The target is a ketopantoate reductase C-terminal domain-containing protein from Actinomycetota, possibly just one domain of it. The site spans several helices and adjoining loops, and the binder is an antibody Fv.

Target sequence: MDSAGFGGIDSMREEQLRLMNEEINEVIRRRGDRGAAELVPGVEAVMRRYGVPEPATEGLIQWIDKAIASAETTGAG

Starting design: VH: DVQLKQSGSSLVQPSQSLSVTCTVSGFSLTSYGVHWVRQSPGKGLEWLGVIWSNGDTVYNAAFISRLSITKDNSKSQVFFKMNSLQARDTAIYYCARDPDPLKFSSTLDYWGQGTSVTVSS VL: DIQVTQTPSSLSASLGGKVTITCKTSQDLIINFAWYQHKPGKGPRLLIHYASDLHPGIPSRFSGSGSGRDYSFSISNLEPEDIATYYCLQNIFPLTFGGGTKLEIK

A model of the two together, with the target as the first chain:
Amino acid sequence: MDSAGFGGIDSMREEQLRLMNEEINEVIRRRGDRGAAELVPGVEAVMRRYGVPEPATEGLIQWIDKAIASAETTGAG
Amino acid sequence: DVQLKQSGSSLVQPSQSLSVTCTVSGFSLTSYGVHWVRQSPGKGLEWLGVIWSNGDTVYNAAFISRLSITKDNSKSQVFFKMNSLQARDTAIYYCARDPDPLKFSSTLDYWGQGTSVTVSS
Amino acid sequence: DIQVTQTPSSLSASLGGKVTITCKTSQDLIINFAWYQHKPGKGPRLLIHYASDLHPGIPSRFSGSGSGRDYSFSISNLEPEDIATYYCLQNIFPLTFGGGTKLEIK
């Protein structure tokens, strides 16, 4: 077995990150009237489930704002 | 000023390993991730992997068996190693900054100058 | 993996003109689609992120739009410095780039 730090033994898997992103997108789609600050706990819960360490809250709010705006322009709400 | 400076070009014989060092300035590796991307002749850009601020890595599945990305935060250096190079691995290799911490919204905002790698056939 | 199909592969246009480059993805995205300019001997330069937001310092004659599976990038008022290859990027792992569009200006 190759050791940690080579070949990705200790790395996160692409599939898990893809699935995390899909769950985060679903939080955005099911937001109802909630704004970005109200969605942060739900997005953080998904990230924790996938083993992603704590995000910077301001950056996360900004990202969610952009995702909401994009979802509203597509009508995918 | 954000900069990513890469170690110089190399000529590599088949089956040998490539090592590239990316030395960063203007930001801390404890706050940003670094990706590696290559461009081969006749192909576009191809993503290889990332190391994030906390040391977590993700590798492109096609390269995972022969690729290692590590870093030394105190030296502001990221180390790229790829084993078992063949002629098709001839490419320009780049490091690029990710405004981590989100790990799912990679933008690759600043790039190194590139390291030209030729694998003799 | 998400496939990204970029068209056209090459373009020729006149100074002062406008060009549009398109990328299509194999699945719907909500966020993060980016456009890069690449010149020989240099690393790629980020132009547009979040599909439509100009990166700081990028002139407003560059623009991006799109959502879902269809993304567009345009350059208006073409200048000689715009001679380059342009790439799109989708950032759901694994990250994938479009095949590139070489722009020539006559």

Residues are numbered sequentially along each chain. All structures and outcomes here are computed predictions, untested by experiment.

Problem 1. Heavy-chain L102, in CDR-H3, rests against target P55, L60 and W63. Does L102F make a better binder than the starting design?

Solution. Yes, it is predicted to bind better. F102 keeps those partners and reaches target G59, while the light-chain G66 backbone gains a hydrogen bond to target S70. The larger ring probably covers this nonpolar patch more fully. The swap is kept.

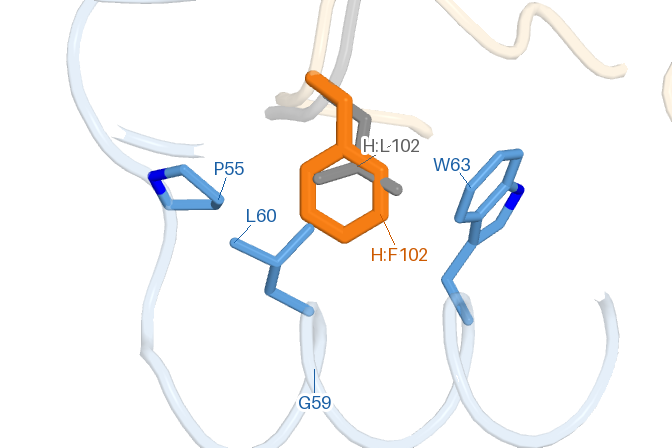
Heavy-chain L102F beside target P55, G59, L60 and W63, with the old side chain gray, the new one orange and the target blue. Here and below, any dashes link polar atoms that lie close in one sampled model; the discussion ignores those that don't recur across predictions.

Problem 2. Heavy-chain Y59, in CDR-H2, lies against target D10. Against the best design so far, is Y59T beneficial, detrimental or neutral?

Solution. Detrimental, in the model. T59 still touches D10 and adds a hydrogen bond to it, which may not repay the loss of tyrosine's larger surface. Y59 stays.

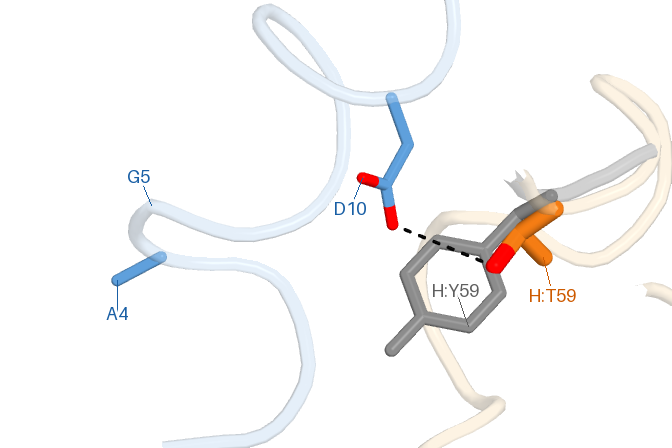
Heavy-chain Y59T near target D10.

Problem 3. Heavy-chain F104, in CDR-H3, sits among target M20, N21, I24, M47, L60 and W63, while heavy-chain Y59 meets target D10. Should we worry about swapping both, to F104Q and Y59L?

Solution. Yes, binding is predicted to worsen sharply, and the model cannot place the antibody reliably. A polar amide plausibly suits that largely hydrophobic pocket poorly, but this round cannot separate the swaps. Both are dropped.

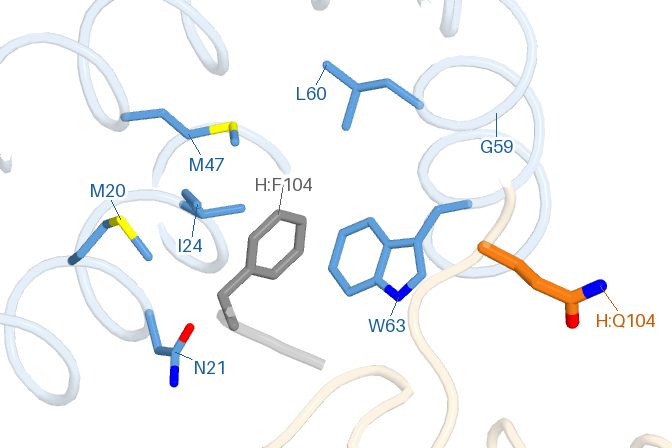
Heavy-chain F104Q, laid onto the earlier pose, among target M20, I24, M47 and W63.

Problem 4. How does predicted affinity change when heavy-chain Y59, the neighbor of target D10, undergoes the swap Y59N?

Solution. It falls. N59 hydrogen-bonds to D10 but no longer nestles against it. As with threonine, a short polar side chain seems an inadequate substitute, so Y59 remains.

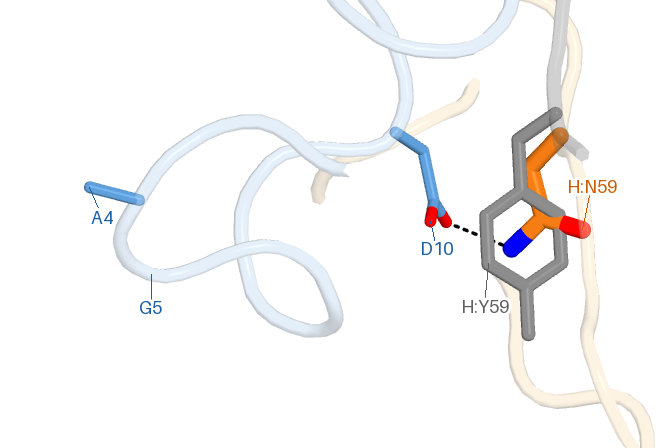
Heavy-chain Y59N near target D10.

Problem 5. Heavy-chain F104 occupies the pocket lined by target M20, I24 and W63. Does F104R improve on the best design so far?

Solution. No, it is predicted to be a far poorer binder, with no dependable binding arrangement. Burying a charge among nonpolar groups is probably costly. The swap is discarded.

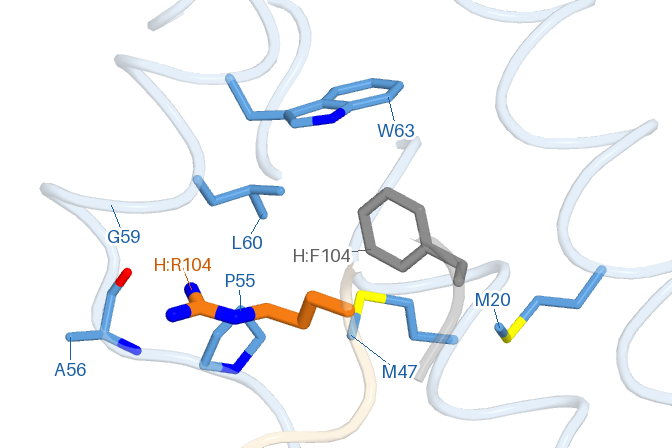
Heavy-chain F104R, laid onto the earlier pose, near target M20, M47, L60 and W63.

Problem 6. Light-chain I92, in CDR-L3, touches target R18 and N21. Which label fits I92A: beneficial, detrimental or neutral?

Solution. Neutral, by prediction. A92 retains only N21, to which light-chain N32 gains a hydrogen bond. Other contacts lapse: heavy-chain F102 against target L60, heavy-chain S105 against target W63, and the light-chain Q27 hydrogen bond to target E22. The contacts do not explain why these losses cost so little. I92 stays.

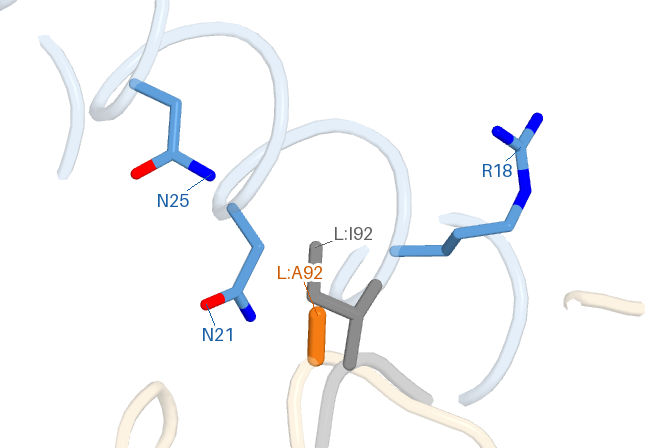
Light-chain I92A beside target R18, N21 and N25.

Problem 7. Heavy-chain V58, in CDR-H2, touches target E14. Heavy-chain K103, in CDR-H3, leans on target V52, near the like-charged target R13. Might V58K with K103Y harm binding?

Solution. Yes, predicted binding deteriorates greatly, and the complex becomes uncertain. Lysine near an acid and one less positive charge near R13 both sound attractive, but either new side chain could fit badly. Neither is kept.

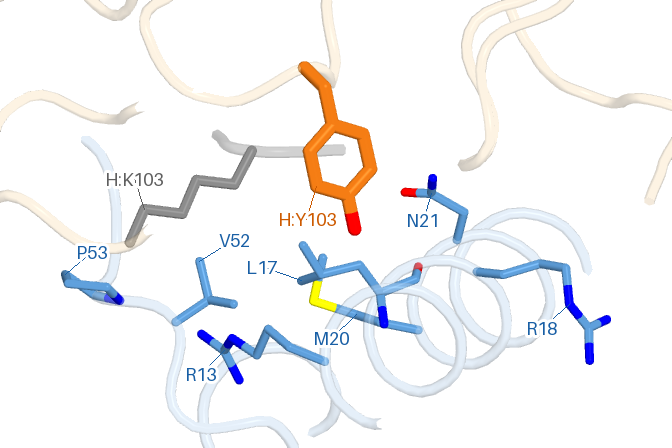
Heavy-chain K103Y, laid onto the earlier pose, near target R13, L17 and V52.

Problem 8. Heavy-chain F104 contacts target M47, L60 and W63, among others. What does F104K do to predicted affinity?

Solution. It falls steeply, and no trustworthy placement emerges. Like arginine, lysine presumably brings charge where a nonpolar ring fits. F104 is retained.

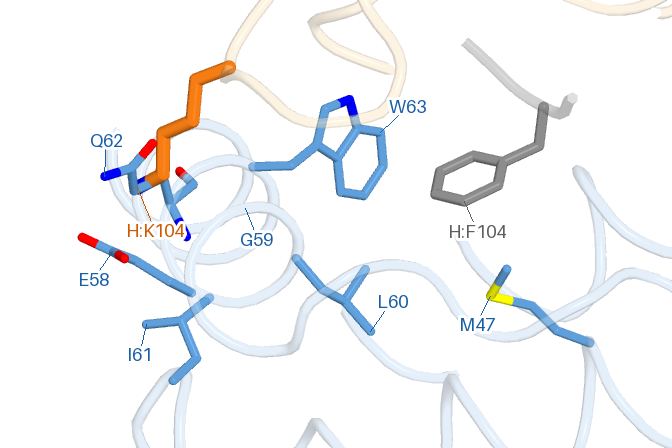
Heavy-chain F104K, laid onto the earlier pose, near target M47, L60 and W63.

Problem 9. Light-chain I30, in CDR-L1, meets target N25, I28 and A67, and heavy-chain F104 fills its pocket beside target W63. Does light-chain I30T with heavy-chain F104R give a better binder?

Solution. No, a much poorer one is predicted, with its position unresolved. F104R did this alone, so we learn little about I30T. Both are set aside.

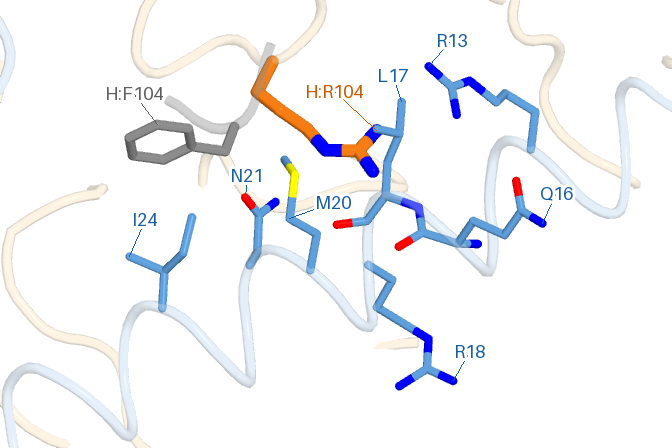
Heavy-chain F104R, laid onto the earlier pose, near target L17, M20, N21 and I24.

Problem 10. Light-chain D53, in CDR-L2, forms a salt bridge with target K66, and heavy-chain F104 lies between target M20 and W63. Is light-chain D53E with heavy-chain F104T beneficial, detrimental or neutral?

Solution. Strongly detrimental, says the model, which finds no reliable fit. Glutamate preserves the charge, whereas threonine would leave much of the pocket empty. That makes F104T the likelier cause, though neither is tested alone. Both are dropped.

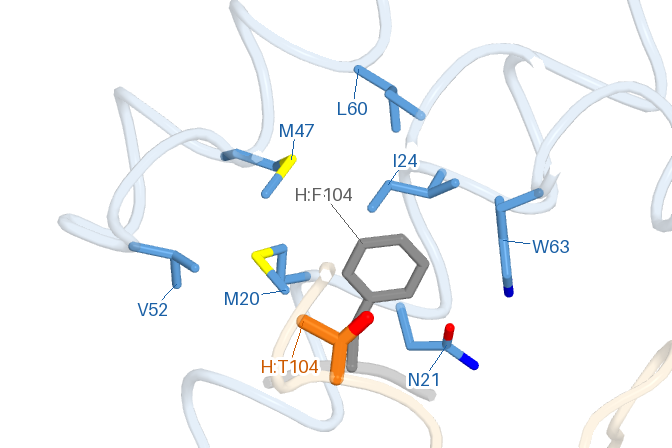
Heavy-chain F104T among target M20, I24, M47 and W63.

Problem 11. Heavy-chain Y59 touches target D10, and light-chain D53 pairs with target K66. Is heavy-chain Y59L with light-chain D53G cause for concern?

Solution. Yes, binding is expected to weaken greatly, and the docking is uncertain. Glycine cannot form the salt bridge, and leucine offers D10 no polar group, so either could contribute. Neither is carried forward.

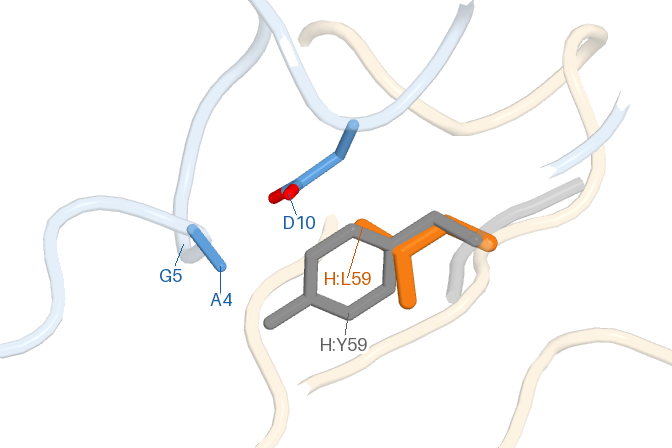
Heavy-chain Y59L, laid onto the earlier pose, near target D10.

Problem 12. Heavy-chain T57, in CDR-H2, only grazes target D10. Light-chain D28, in CDR-L1, hydrogen-bonds through its backbone to target R29. How does predicted affinity respond to T57H with D28Y?

Solution. It falls. H57 finds no lasting partner, and Y28 lies against R29 without the hydrogen bond. Losing that bond and an acid near arginine may matter, but the swaps are not separated. Both are discarded.

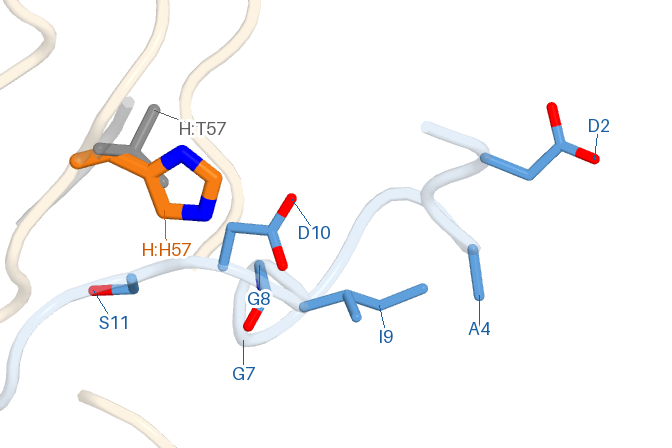
Heavy-chain T57H near target G8, D10 and S11.

Problem 13. Heavy-chain F104 is surrounded by target M20, N21, I24, M47, L60 and W63. Is the F104W version a better binder than the best design so far?

Solution. No, it is predicted to be far poorer, and cannot be positioned with confidence. Aromatic character is evidently not enough: the pocket probably selects for size and shape too. F104 stays.

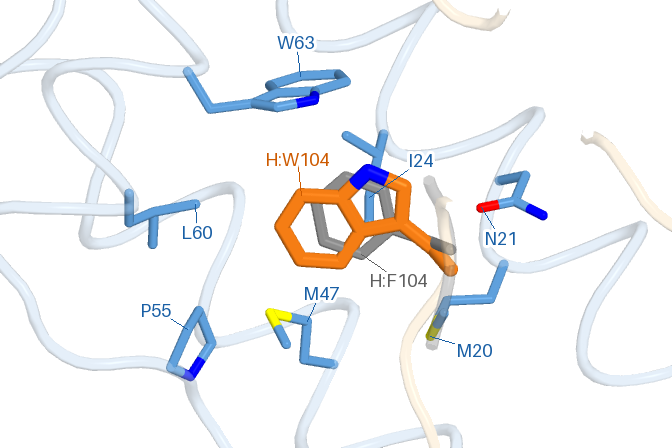
Heavy-chain F104W among target M20, I24, M47 and W63.

Problem 14. Heavy-chain K103 touches target V52, with its charge close to target R13. Is K103R beneficial, detrimental or neutral?

Solution. Beneficial, by prediction. R103 meets both V52 and target P53, and the close approach to R13 disappears. Heavy-chain P101 gains contact with target P55, although heavy-chain I64 leaves target G7 and light-chain G66 loses its bond to target S70. Arginine's reach may let it cover this loop while holding its charge clear of R13. The swap is kept.

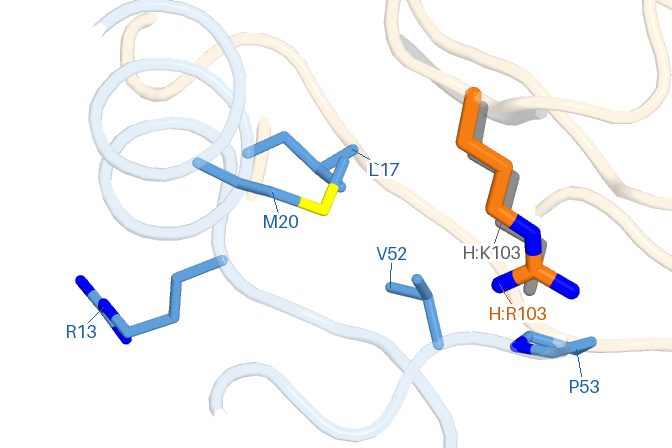
Heavy-chain K103R near target R13, V52 and P53.

Problem 15. Heavy-chain V58 now touches target E14 and L17, and light-chain I30 meets target N25, I28 and A67. Should we fear for binding with V58T and I30L?

Solution. No, the pair is predicted to enhance it. T58 keeps its partners, touches target M12 and hydrogen-bonds to that residue's backbone. L30 trades A67 for target A71, and its backbone bonds to target S70. Both swaps roughly preserve size and may refine the fit, but the credit cannot be divided. Both are kept.

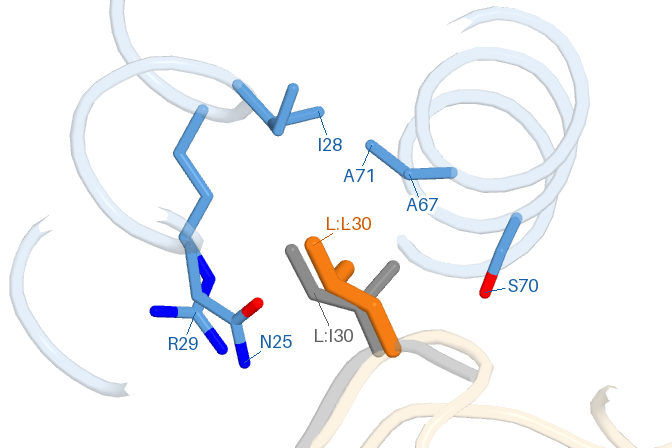
Light-chain I30L beside target N25, I28, S70 and A71.

Problem 16. Heavy-chain Y59 now lies against target D10 and also bonds to it through its own backbone, as light-chain D28 does to target R29. What happens to predicted affinity with Y59Q and D28E?

Solution. It holds about steady. Both backbone bonds survive, and Q59 stays against D10 while adding a side-chain hydrogen bond. Glutamine may have the length that threonine and asparagine lack, though the second swap and the changed background cloud the comparison. Neither is adopted.

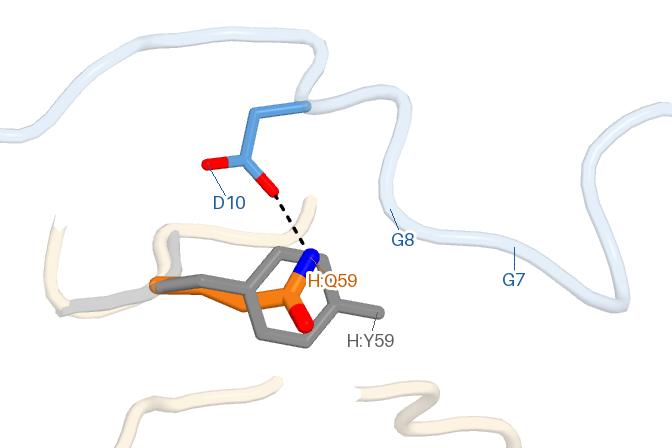
Heavy-chain Y59Q near target G7, G8 and D10.

The best design overall comes from round 15 and carries heavy-chain V58T, L102F and K103R with light-chain I30L. It is predicted to bind far better than the start, with a confidently modelled interface.

Final design: VH: DVQLKQSGSSLVQPSQSLSVTCTVSGFSLTSYGVHWVRQSPGKGLEWLGVIWSNGDTTYNAAFISRLSITKDNSKSQVFFKMNSLQARDTAIYYCARDPDPFRFSSTLDYWGQGTSVTVSS VL: DIQVTQTPSSLSASLGGKVTITCKTSQDLLINFAWYQHKPGKGPRLLIHYASDLHPGIPSRFSGSGSGRDYSFSISNLEPEDIATYYCLQNIFPLTFGGGTKLEIK

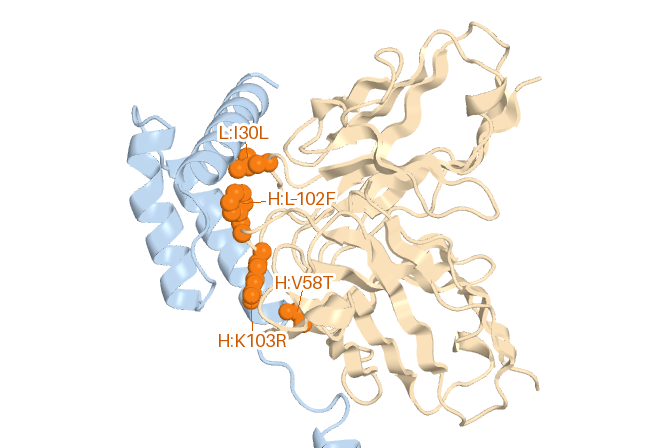
The final complex, with the target pale blue, the binder pale orange and side chains that differ from the start as orange spheres.

For this target, the predictions favor a CDR-H3 with phenylalanine at heavy-chain 104, in the pocket of target M20, I24, M47 and W63. Beside it they favor phenylalanine at heavy-chain 102, over target P55, L60 and W63, and arginine at heavy-chain 103, against target V52. As a pair, they favor threonine at heavy-chain 58, bonding to the target M12 backbone, and leucine at light-chain 30, against target I28 and A71.

Heavy-chain 59 appears to suit tyrosine, or perhaps glutamine, beside target D10. An acid at light-chain 53 is worth preserving for target K66, though its contribution is never isolated, while light-chain 92 tolerates a smaller side chain. The predictions argue against short polar residues at heavy-chain 59 and, above all, against charge or extra bulk at heavy-chain 104, where every design lacking phenylalanine fares far worse.